# Nanobody replacements at an OsmC family peroxiredoxin interface

Target, an OsmC family peroxiredoxin from Chloroflexota: MDKVQVVLDNNYRTTISARHHLFHSDSPNEGGGDTASTPEEVLLGALGSCMAMTAKMYANRKGWALERVEVTLSLQRFNGKEYANYSGDAPFVHEITENIQFFGDLDAEQLARLKEISHKCPVRRVLANPVFFVEPVLEG

Starting nanobody, numbered sequentially along the chain: QVQLQESGGGLVQAGGSLRLSCAASGSDFYFLLMGWYRQAPGKQREFVAISDDDRTDYAGSVKGRFTISRDNAKNTVYLQMNSLEPEDTAVYYCNVGNIYGDYWGQGTQVTVSA

The predicted pose of the binder on its target:
Amino acid sequence: MDKVQVVLDNNYRTTISARHHLFHSDSPNEGGGDTASTPEEVLLGALGSCMAMTAKMYANRKGWALERVEVTLSLQRFNGKEYANYSGDAPFVHEITENIQFFGDLDAEQLARLKEISHKCPVRRVLANPVFFVEPVLEG
Amino acid sequence: QVQLQESGGGLVQAGGSLRLSCAASGSDFYFLLMGWYRQAPGKQREFVAISDDDRTDYAGSVKGRFTISRDNAKNTVYLQMNSLEPEDTAVYYCNVGNIYGDYWGQGTQVTVSA
């Protein structure tokens, strides 16, 4: 996987380079210009895009008439001690609410299957499993 | 640089069995989707079987006769073909992938004689 570069100059607006593609992220009202999606909005966009692409790939391989996918996502933080399904000791946990709709000439079984497969996308696997953060060793 | 190596094709009499295998090398990526497709002379490539790791699905014409399986440790997908019919004659292609890449094998000929 090629590197992603992020540059921040004066304000909170960042320029993000990924291969030959360029996009931005910014902070809303209080500190930024609201000129682009926030970092958390970009994160949800990456997840939603991955879910939609995974469903489309499966549909293509099955020859199913999937014409459109719409994904709506939100992120909410909870106190870890108050989150019913959490038995760890982190002070906060995050809940992502996912709504996905499929459009096309599809029956109920196909729709249920596409929803199930969308939950197996690689971005979701990264978020749902342990992630390790390392700093590179500087070399001459 | 993912490379797919198919094997197990050949000539078999109607009612016989064959087992195809397809090993993916050159990457340690997890492939969510592994599947088999076929193309008979003069026809379009058609879906045969697919595995998304937890579940399998089959074309109606092969259900009950063909079984797909996979070995994630070896990045290998298999197709057990039983009760073969002359209509199963085709070049069989394996396919593996995820949103980062879609990879196809070179194809292996399966010929079922009456």
């Amino acid at each position: 996987m090629d590197k992603v570069q992020v540059v921040l100059d004066n304000n909170y607006r960042t320029t993000i380079s990924a291969r030959h593609h360029l996009f931005h992220s910014d902070s809303p009202n209080e500190g930024g210009g609201d000129t682009a999606s926030t970092p958390e909005e970009v994160l949800l966009g990456a997840l939603g895009s991955c879910m939609a692409m995974t469903a489309k790939m499966y549909a293509n391989r099955k020859g199913w008439a999937l014409e459109r996918v719409e994904v709506t996502l939100s992120l909410q933080r909870f106190n870890g001690k108050e989150y019913a399904n959490y038995s760890g000791d982190a002070p906060f946990v995050h809940e992502i609410t996912e709504n996905i709709q499929f459009f096309g000439d599809l029956d109920a079984e196909q729709l249920a299957r596409l929803k199930e497969i969308s939950h197996k996308c690689p971005v979701r696997r990264v978020l749902a499993n342990p992630v390790f953060f390392v700093e590179p060793v500087l070399e001459g | 640089q993912v490379q797919l190596q198919e094997s197990g094709g050949g000539l078999v009499q109607a009612g016989g069995s064959l087992r195809l295998s397809c090993a993916a090398s050159g990457s340690d990526f997890y492939f969510l989707l592994m599947g088999w497709y076929r193309q008979a002379p003069g026809k379009q490539r058609e879906f045969v079987a697919i595995s998304d790791d937890d579940r399998t699905d089959y074309a109606g014409s092969v259900k009950g006769r063909f079984t797909i399986s996979r070995d994630n440790a070896k990045n290998t997908v298999y197709l057990q073909m039983n009760s073969l019919e002359p209509e199963d004659t085709a070049v069989y292609y394996c396919n593996v992938g995820n949103i980062y890449g879609d990879y196809w094998g070179q194809g292996t000929q399966v010929t079922v004689s009456a």

Nothing here was measured in a laboratory: every structure and every effect is a computed prediction.

## CDR1 and CDR3 contacts

With the starting nanobody as the baseline, the first mutant has isoleucine in place of its CDR1 residue Tyr30, which rests against target Arg125. Predicted affinity is essentially unchanged, and the baseline stays. Isoleucine only grazes Arg125, suggesting that the tyrosine contact contributes little.

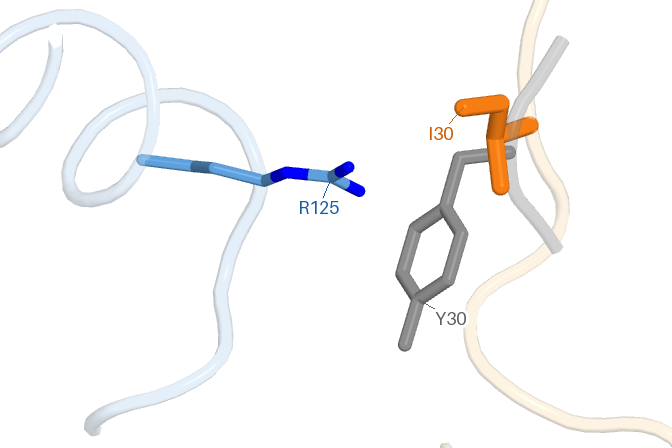
Isoleucine in place of Tyr30 near Arg125, with the old side chain gray, the new one orange and target residues blue. Here and below, any dashes link polar atoms that lie close in one sampled model; the text follows the consensus of the predictions, so the two can differ.

Proline in place of Ile99 alters a CDR3 residue nestled against target Cys50, Met53, Thr54 and Pro122. The predicted effect is neutral, so isoleucine remains. Proline keeps all but the Cys50 contact, while binder Tyr30 and Asp53 gain polar bonds to target Arg125 and the binder's Val96 backbone bonds to target Arg61. These gains may offset the loss.

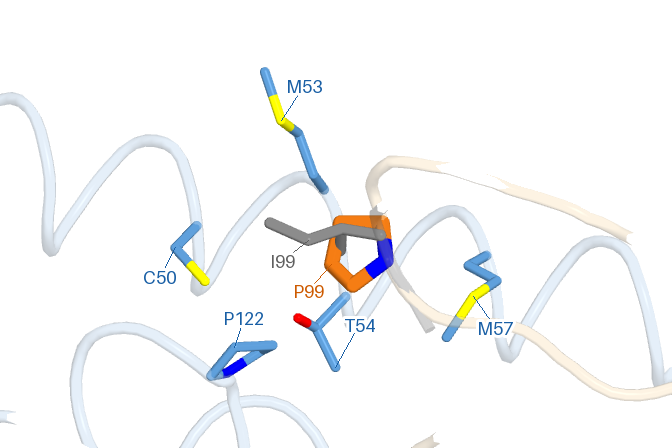
Proline in place of Ile99, with target Cys50, Met53, Thr54, Met57 and Pro122.

Next, serine stands in place of CDR3 Asn98, which merely brushes target Met57. Predicted binding holds steady, as does the baseline. Serine is equally peripheral, so there is probably little to gain or lose between these small polar residues.

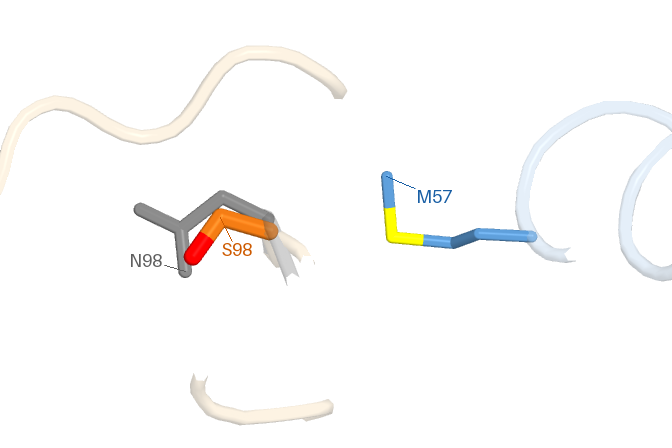
Serine in place of Asn98, with target Met57.

Tryptophan in place of Tyr30, the neighbor of target Arg125, is paired with leucine in place of CDR3 Asn95, which hydrogen-bonds to target Arg61. The pair is predicted to strengthen binding and becomes the baseline. Tryptophan spans target Lys120 and Arg125, whose long side chains suit a broad aromatic ring, whereas leucine hardly reaches Arg61. Binder Leu32 gains target Met57 and binder Asp52 bonds to target Tyr58, although binder Tyr37, Phe47 and Ile50 lose contacts. The interface appears to resettle, and neither replacement can be credited alone.

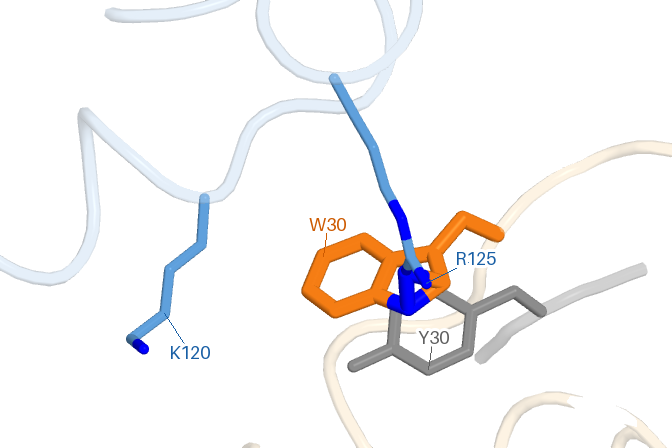
Tryptophan in place of Tyr30, with target Lys120 and Arg125.

## CDR2 at target Lys120

In the baseline, CDR2 Asp53 forms a salt bridge with target Lys120, and Leu95 lies at the fringe of target Arg61. Valine in place of Asp53 with glycine in place of Leu95 is expected to hurt, and is not kept. Valine finds no stable partner, and glycine remains marginal. Binder Phe47 and Ile50 regain contacts, but those newly made by Trp30, Leu32 and Asp52 are partly lost. The missing charge pair is a plausible cause, though glycine may contribute.

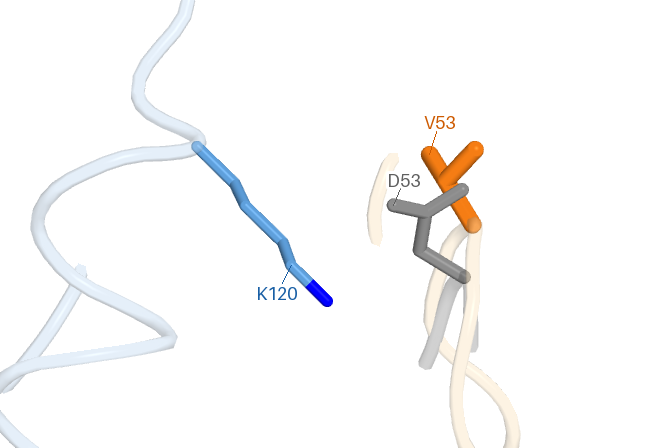
Valine in place of Asp53, with target Lys120.

Asparagine in place of Asp53 changes only the binder's salt bridge partner for target Lys120. Predicted affinity decreases sharply, and aspartate stays. Asparagine has nearly the same shape yet makes no lasting contact, which points to a need for the negative charge. The contacts do not explain why this mutant fares worse than the one containing valine.

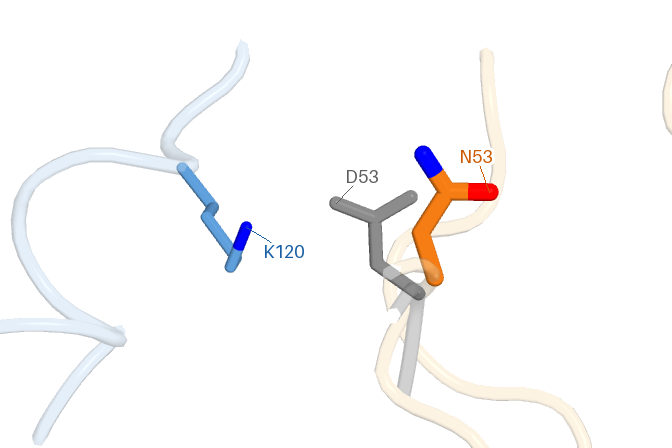
Asparagine in place of Asp53, with target Lys120.

## CDR1 along the target's Met57 helix

Binder Leu32 lies against target Met57 and Lys120, and binder Leu33 against target Met57, Tyr58 and Arg61. Threonine in place of Leu32 with valine in place of Leu33 is predicted to weaken binding greatly, so both leucines remain. The mutant has no reliably modelled binding position. Shorter, beta-branched side chains may fail to fill this hydrophobic stretch, though their separate effects are unknown.

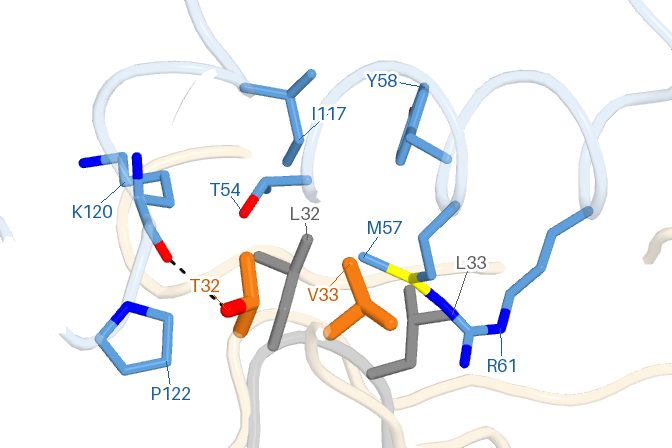
Threonine in place of Leu32 and valine in place of Leu33, with target residues including Met57, Tyr58, Arg61 and Lys120.

Another mutant puts tyrosine in place of Leu33, again at target Met57, Tyr58 and Arg61, and asparagine in place of CDR3 Gly97, which skims Met57. Predicted affinity decreases, and the baseline stands. Tyrosine retains only Arg61, while asparagine adds no substantial contact. The ring may fit this space less well than leucine, but the replacements are not separated.

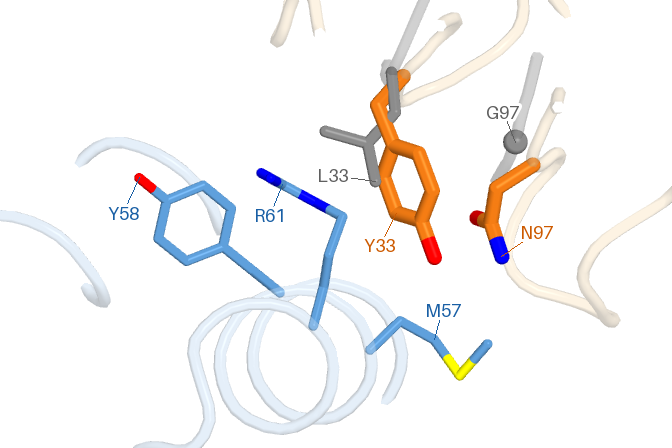
Tyrosine in place of Leu33 and asparagine in place of Gly97, with target Met57, Tyr58 and Arg61.

## CDR2 positions 55 and 57

Binder Arg55 forms a salt bridge with target Glu116 while pressing against the like-charged target Arg113. Aspartate in place of Arg55 is combined with leucine in place of Asn98, at the edge of target Met57. The combination is expected to hurt severely and is dropped. No dependable complex emerges, so the contacts cannot show whether the charge reversal, the added hydrophobic group or both are responsible.

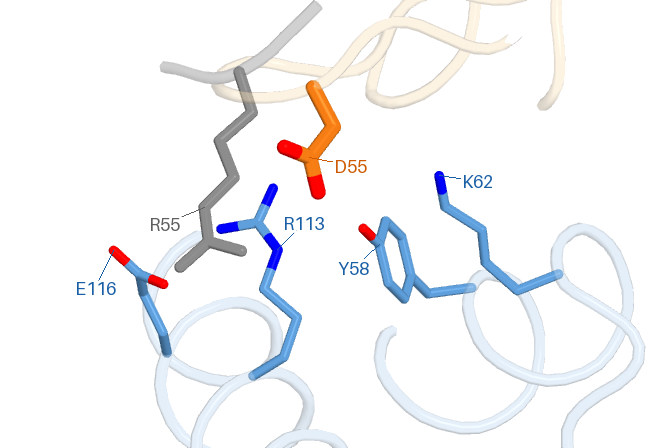
Aspartate in place of Arg55, with target Tyr58, Lys62, Arg113 and Glu116.

Tryptophan in place of Arg55 alters the same contacts with target Arg113 and Glu116, this time alone. Predicted affinity decreases steeply, and arginine is retained. The binder's placement becomes uncertain, possibly because a rigid, bulky ring is hard to accommodate among these charged side chains.

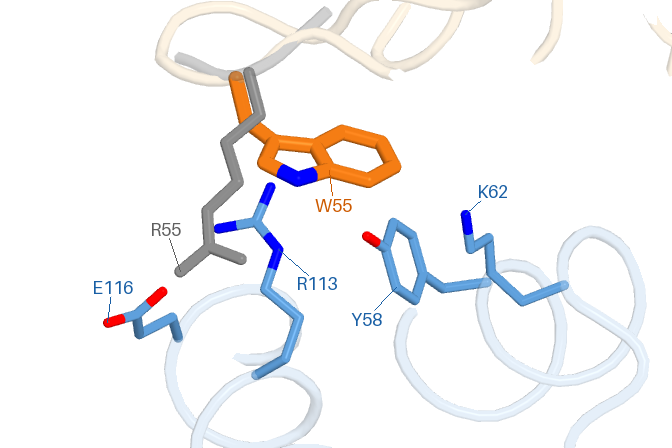
Tryptophan in place of Arg55, with target Tyr58, Lys62, Arg113 and Glu116.

Farther along CDR2, tryptophan is introduced in place of Asp57, which now has only a glancing contact with target Lys62. Predicted affinity increases, making this mutant the baseline. The indole lies against target Tyr58 and Lys62. An aromatic ring and a lysine's hydrocarbon stem offer packing surface that the short aspartate probably could not use.

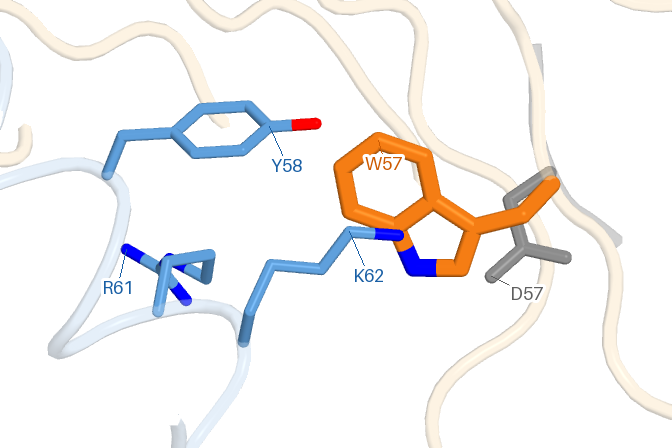
Tryptophan in place of Asp57, with target Tyr58, Arg61 and Lys62.

## Contacts across the CDR loops

Binder Trp30 now covers target Lys120, Pro122 and Arg125 and hydrogen-bonds to the Lys120 backbone, while binder Arg55 still meets target Arg113 and Glu116. Tyrosine in place of Trp30 with glycine in place of Arg55 is predicted to weaken binding, and neither is adopted. Tyrosine loses Pro122 and the hydrogen bond, and glycine gives up Glu116 and scarcely reaches Arg113. Reduced coverage at position 30 could account for this, as could a more flexible CDR2.

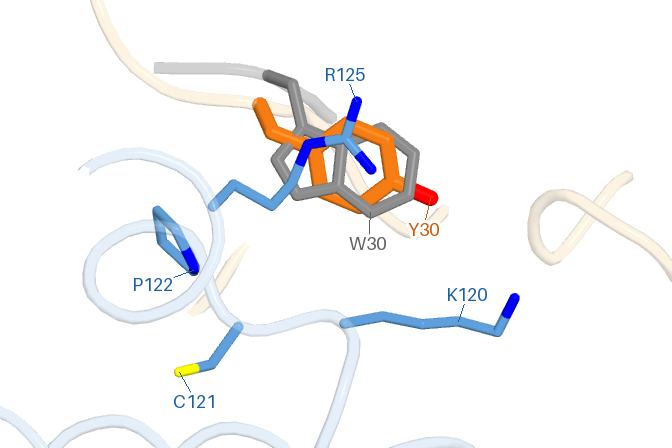
Tyrosine in place of Trp30, with target Lys120, Cys121, Pro122 and Arg125.

The next mutant has serine in place of CDR1 Asp28, glutamate in place of Gly97 and glutamate in place of CDR3 Asp102. Beforehand, Asp28 hydrogen-bonds to the target's Met1 backbone, Gly97 skims target Met57, and Asp102 pairs with target Arg61. The set is expected to help, and all of it enters the baseline. Serine loses the Met1 bond, Glu102 preserves its salt bridge, and Glu97 both lies along Met57 and pairs with Arg61. Glutamate's nonpolar stem and charged tip make position 97 a likely contributor, although no mutant isolates it.

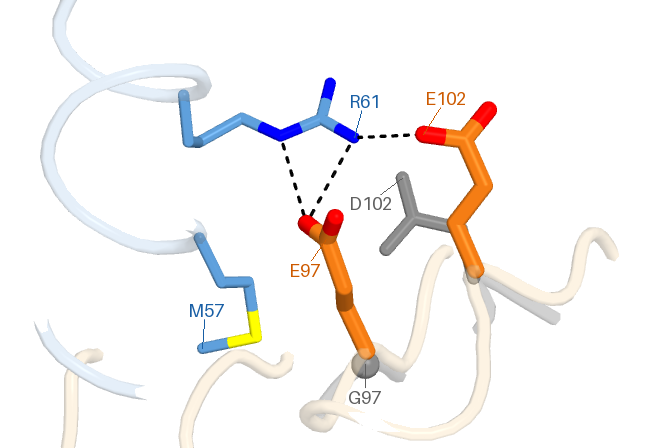
Glutamate in place of Gly97 and of Asp102, with target Met57 and Arg61.

Within CDR2, Ile50 contacts target Arg61, Asp52 engages target Tyr58, Ile117 and Arg113, and Asp54 forms salt bridges with target Arg113 and Lys120. The mutant carries valine in place of Ile50, glycine in place of Asp52 and asparagine in place of Asp54. Predicted affinity decreases drastically, leaving the baseline as it is. No trustworthy pose is found. Removing acids that face a basic patch is a likely reason, but individual contributions are unresolved.

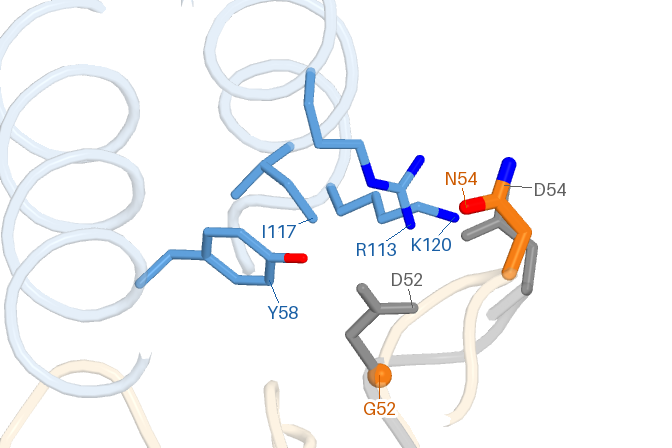
Glycine in place of Asp52 and asparagine in place of Asp54, overlaid on the baseline pose with target Tyr58, Arg113, Ile117 and Lys120.

Glycine in place of Asp53 removes the binder side chain that leans on and pairs with target Lys120. This is predicted to weaken binding substantially, so aspartate stays. The modelled complex is unreliable. Together with the valine and asparagine mutants, the result suggests that the carboxylate helps anchor CDR2.

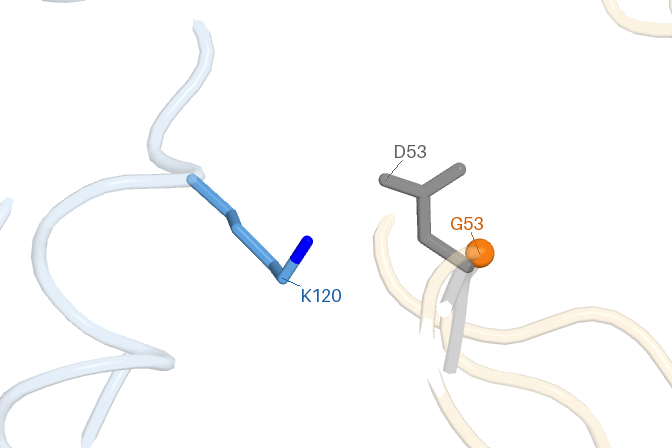
Glycine in place of Asp53, overlaid on the baseline pose with target Lys120.

A further mutant combines serine in place of CDR1 Phe29, glutamate in place of Leu32 and leucine in place of Asp54. Phe29 sits against target Met1, Pro122 and Val126, Leu32 against target Met57, Ile117 and Lys120, and Asp54 pairs with target Arg113 and Lys120. The mutant is expected to hurt badly and is set aside. Its binding geometry is unresolved. Polar groups at hydrophobic contacts and a hydrophobic group at a charged contact could each be at fault.

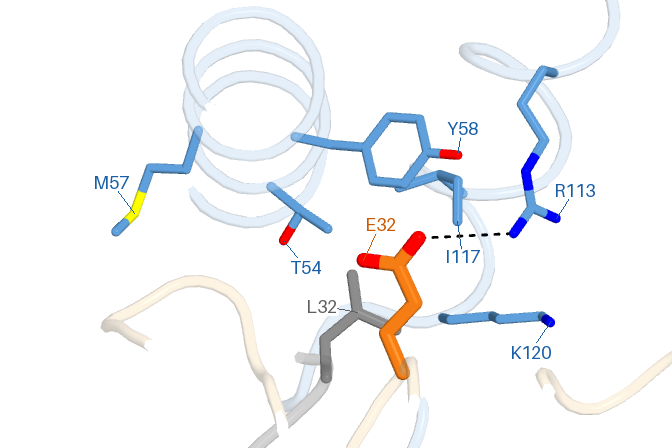
Glutamate in place of Leu32, with target residues including Met57, Arg113, Ile117 and Lys120.

Aspartate in place of Arg55, the neighbor of target Arg113 and Glu116, is now made alone. Predicted affinity is about the same, and the baseline keeps arginine. Aspartate only grazes Arg113, so relief of repulsion may balance the lost Glu116 salt bridge. This casts suspicion on Leu98 in the earlier paired mutant, although the baseline has since changed.

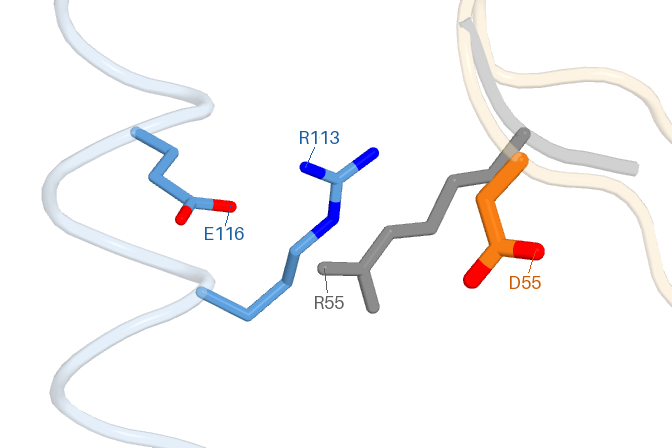
Aspartate in place of Arg55, with target Arg113 and Glu116.

## The assembled interface

The best design carries Ser28, Trp30, Trp57, Leu95, Glu97 and Glu102. Its interface is modelled with confidence, and its predicted binding is far stronger than that of the starting nanobody.

Final sequence: QVQLQESGGGLVQAGGSLRLSCAASGSSFWFLLMGWYRQAPGKQREFVAISDDDRTWYAGSVKGRFTISRDNAKNTVYLQMNSLEPEDTAVYYCLVENIYGEYWGQGTQVTVSA

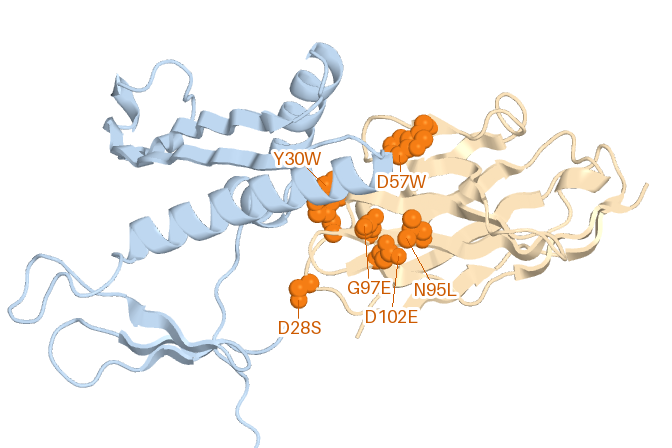
The whole final complex, with the target pale blue, the binder pale orange and side chains that differ from the start as orange spheres.

The predictions favor a binder that meets this largely helical, basic surface with acidic side chains. Aspartates at binder positions 52, 53 and 54 face target Arg113 and Lys120, with the clearest evidence for Asp53. Glutamates at binder positions 97 and 102 pair with target Arg61.

Around these charges, the predictions favor well-fitted hydrophobic groups. Binder Trp57 covers target Tyr58 and Lys62 and is the only replacement expected to help in isolation. Trp30 spans target Lys120, Pro122 and Arg125, beside Phe29 at target Met1, Pro122 and Val126. Leucines at binder positions 32 and 33 suit the surface around target Met57, while position 99 accepts isoleucine or proline against target Met53, Thr54 and Pro122.

The predictions disfavor neutralizing the CDR2 aspartates or placing tryptophan at binder position 55, where arginine and aspartate are both tolerated. On the weaker evidence of combined replacements, they also disfavor leucine at position 98, a small polar residue at 29, polar or charged residues at 32, and valine or tyrosine at 33.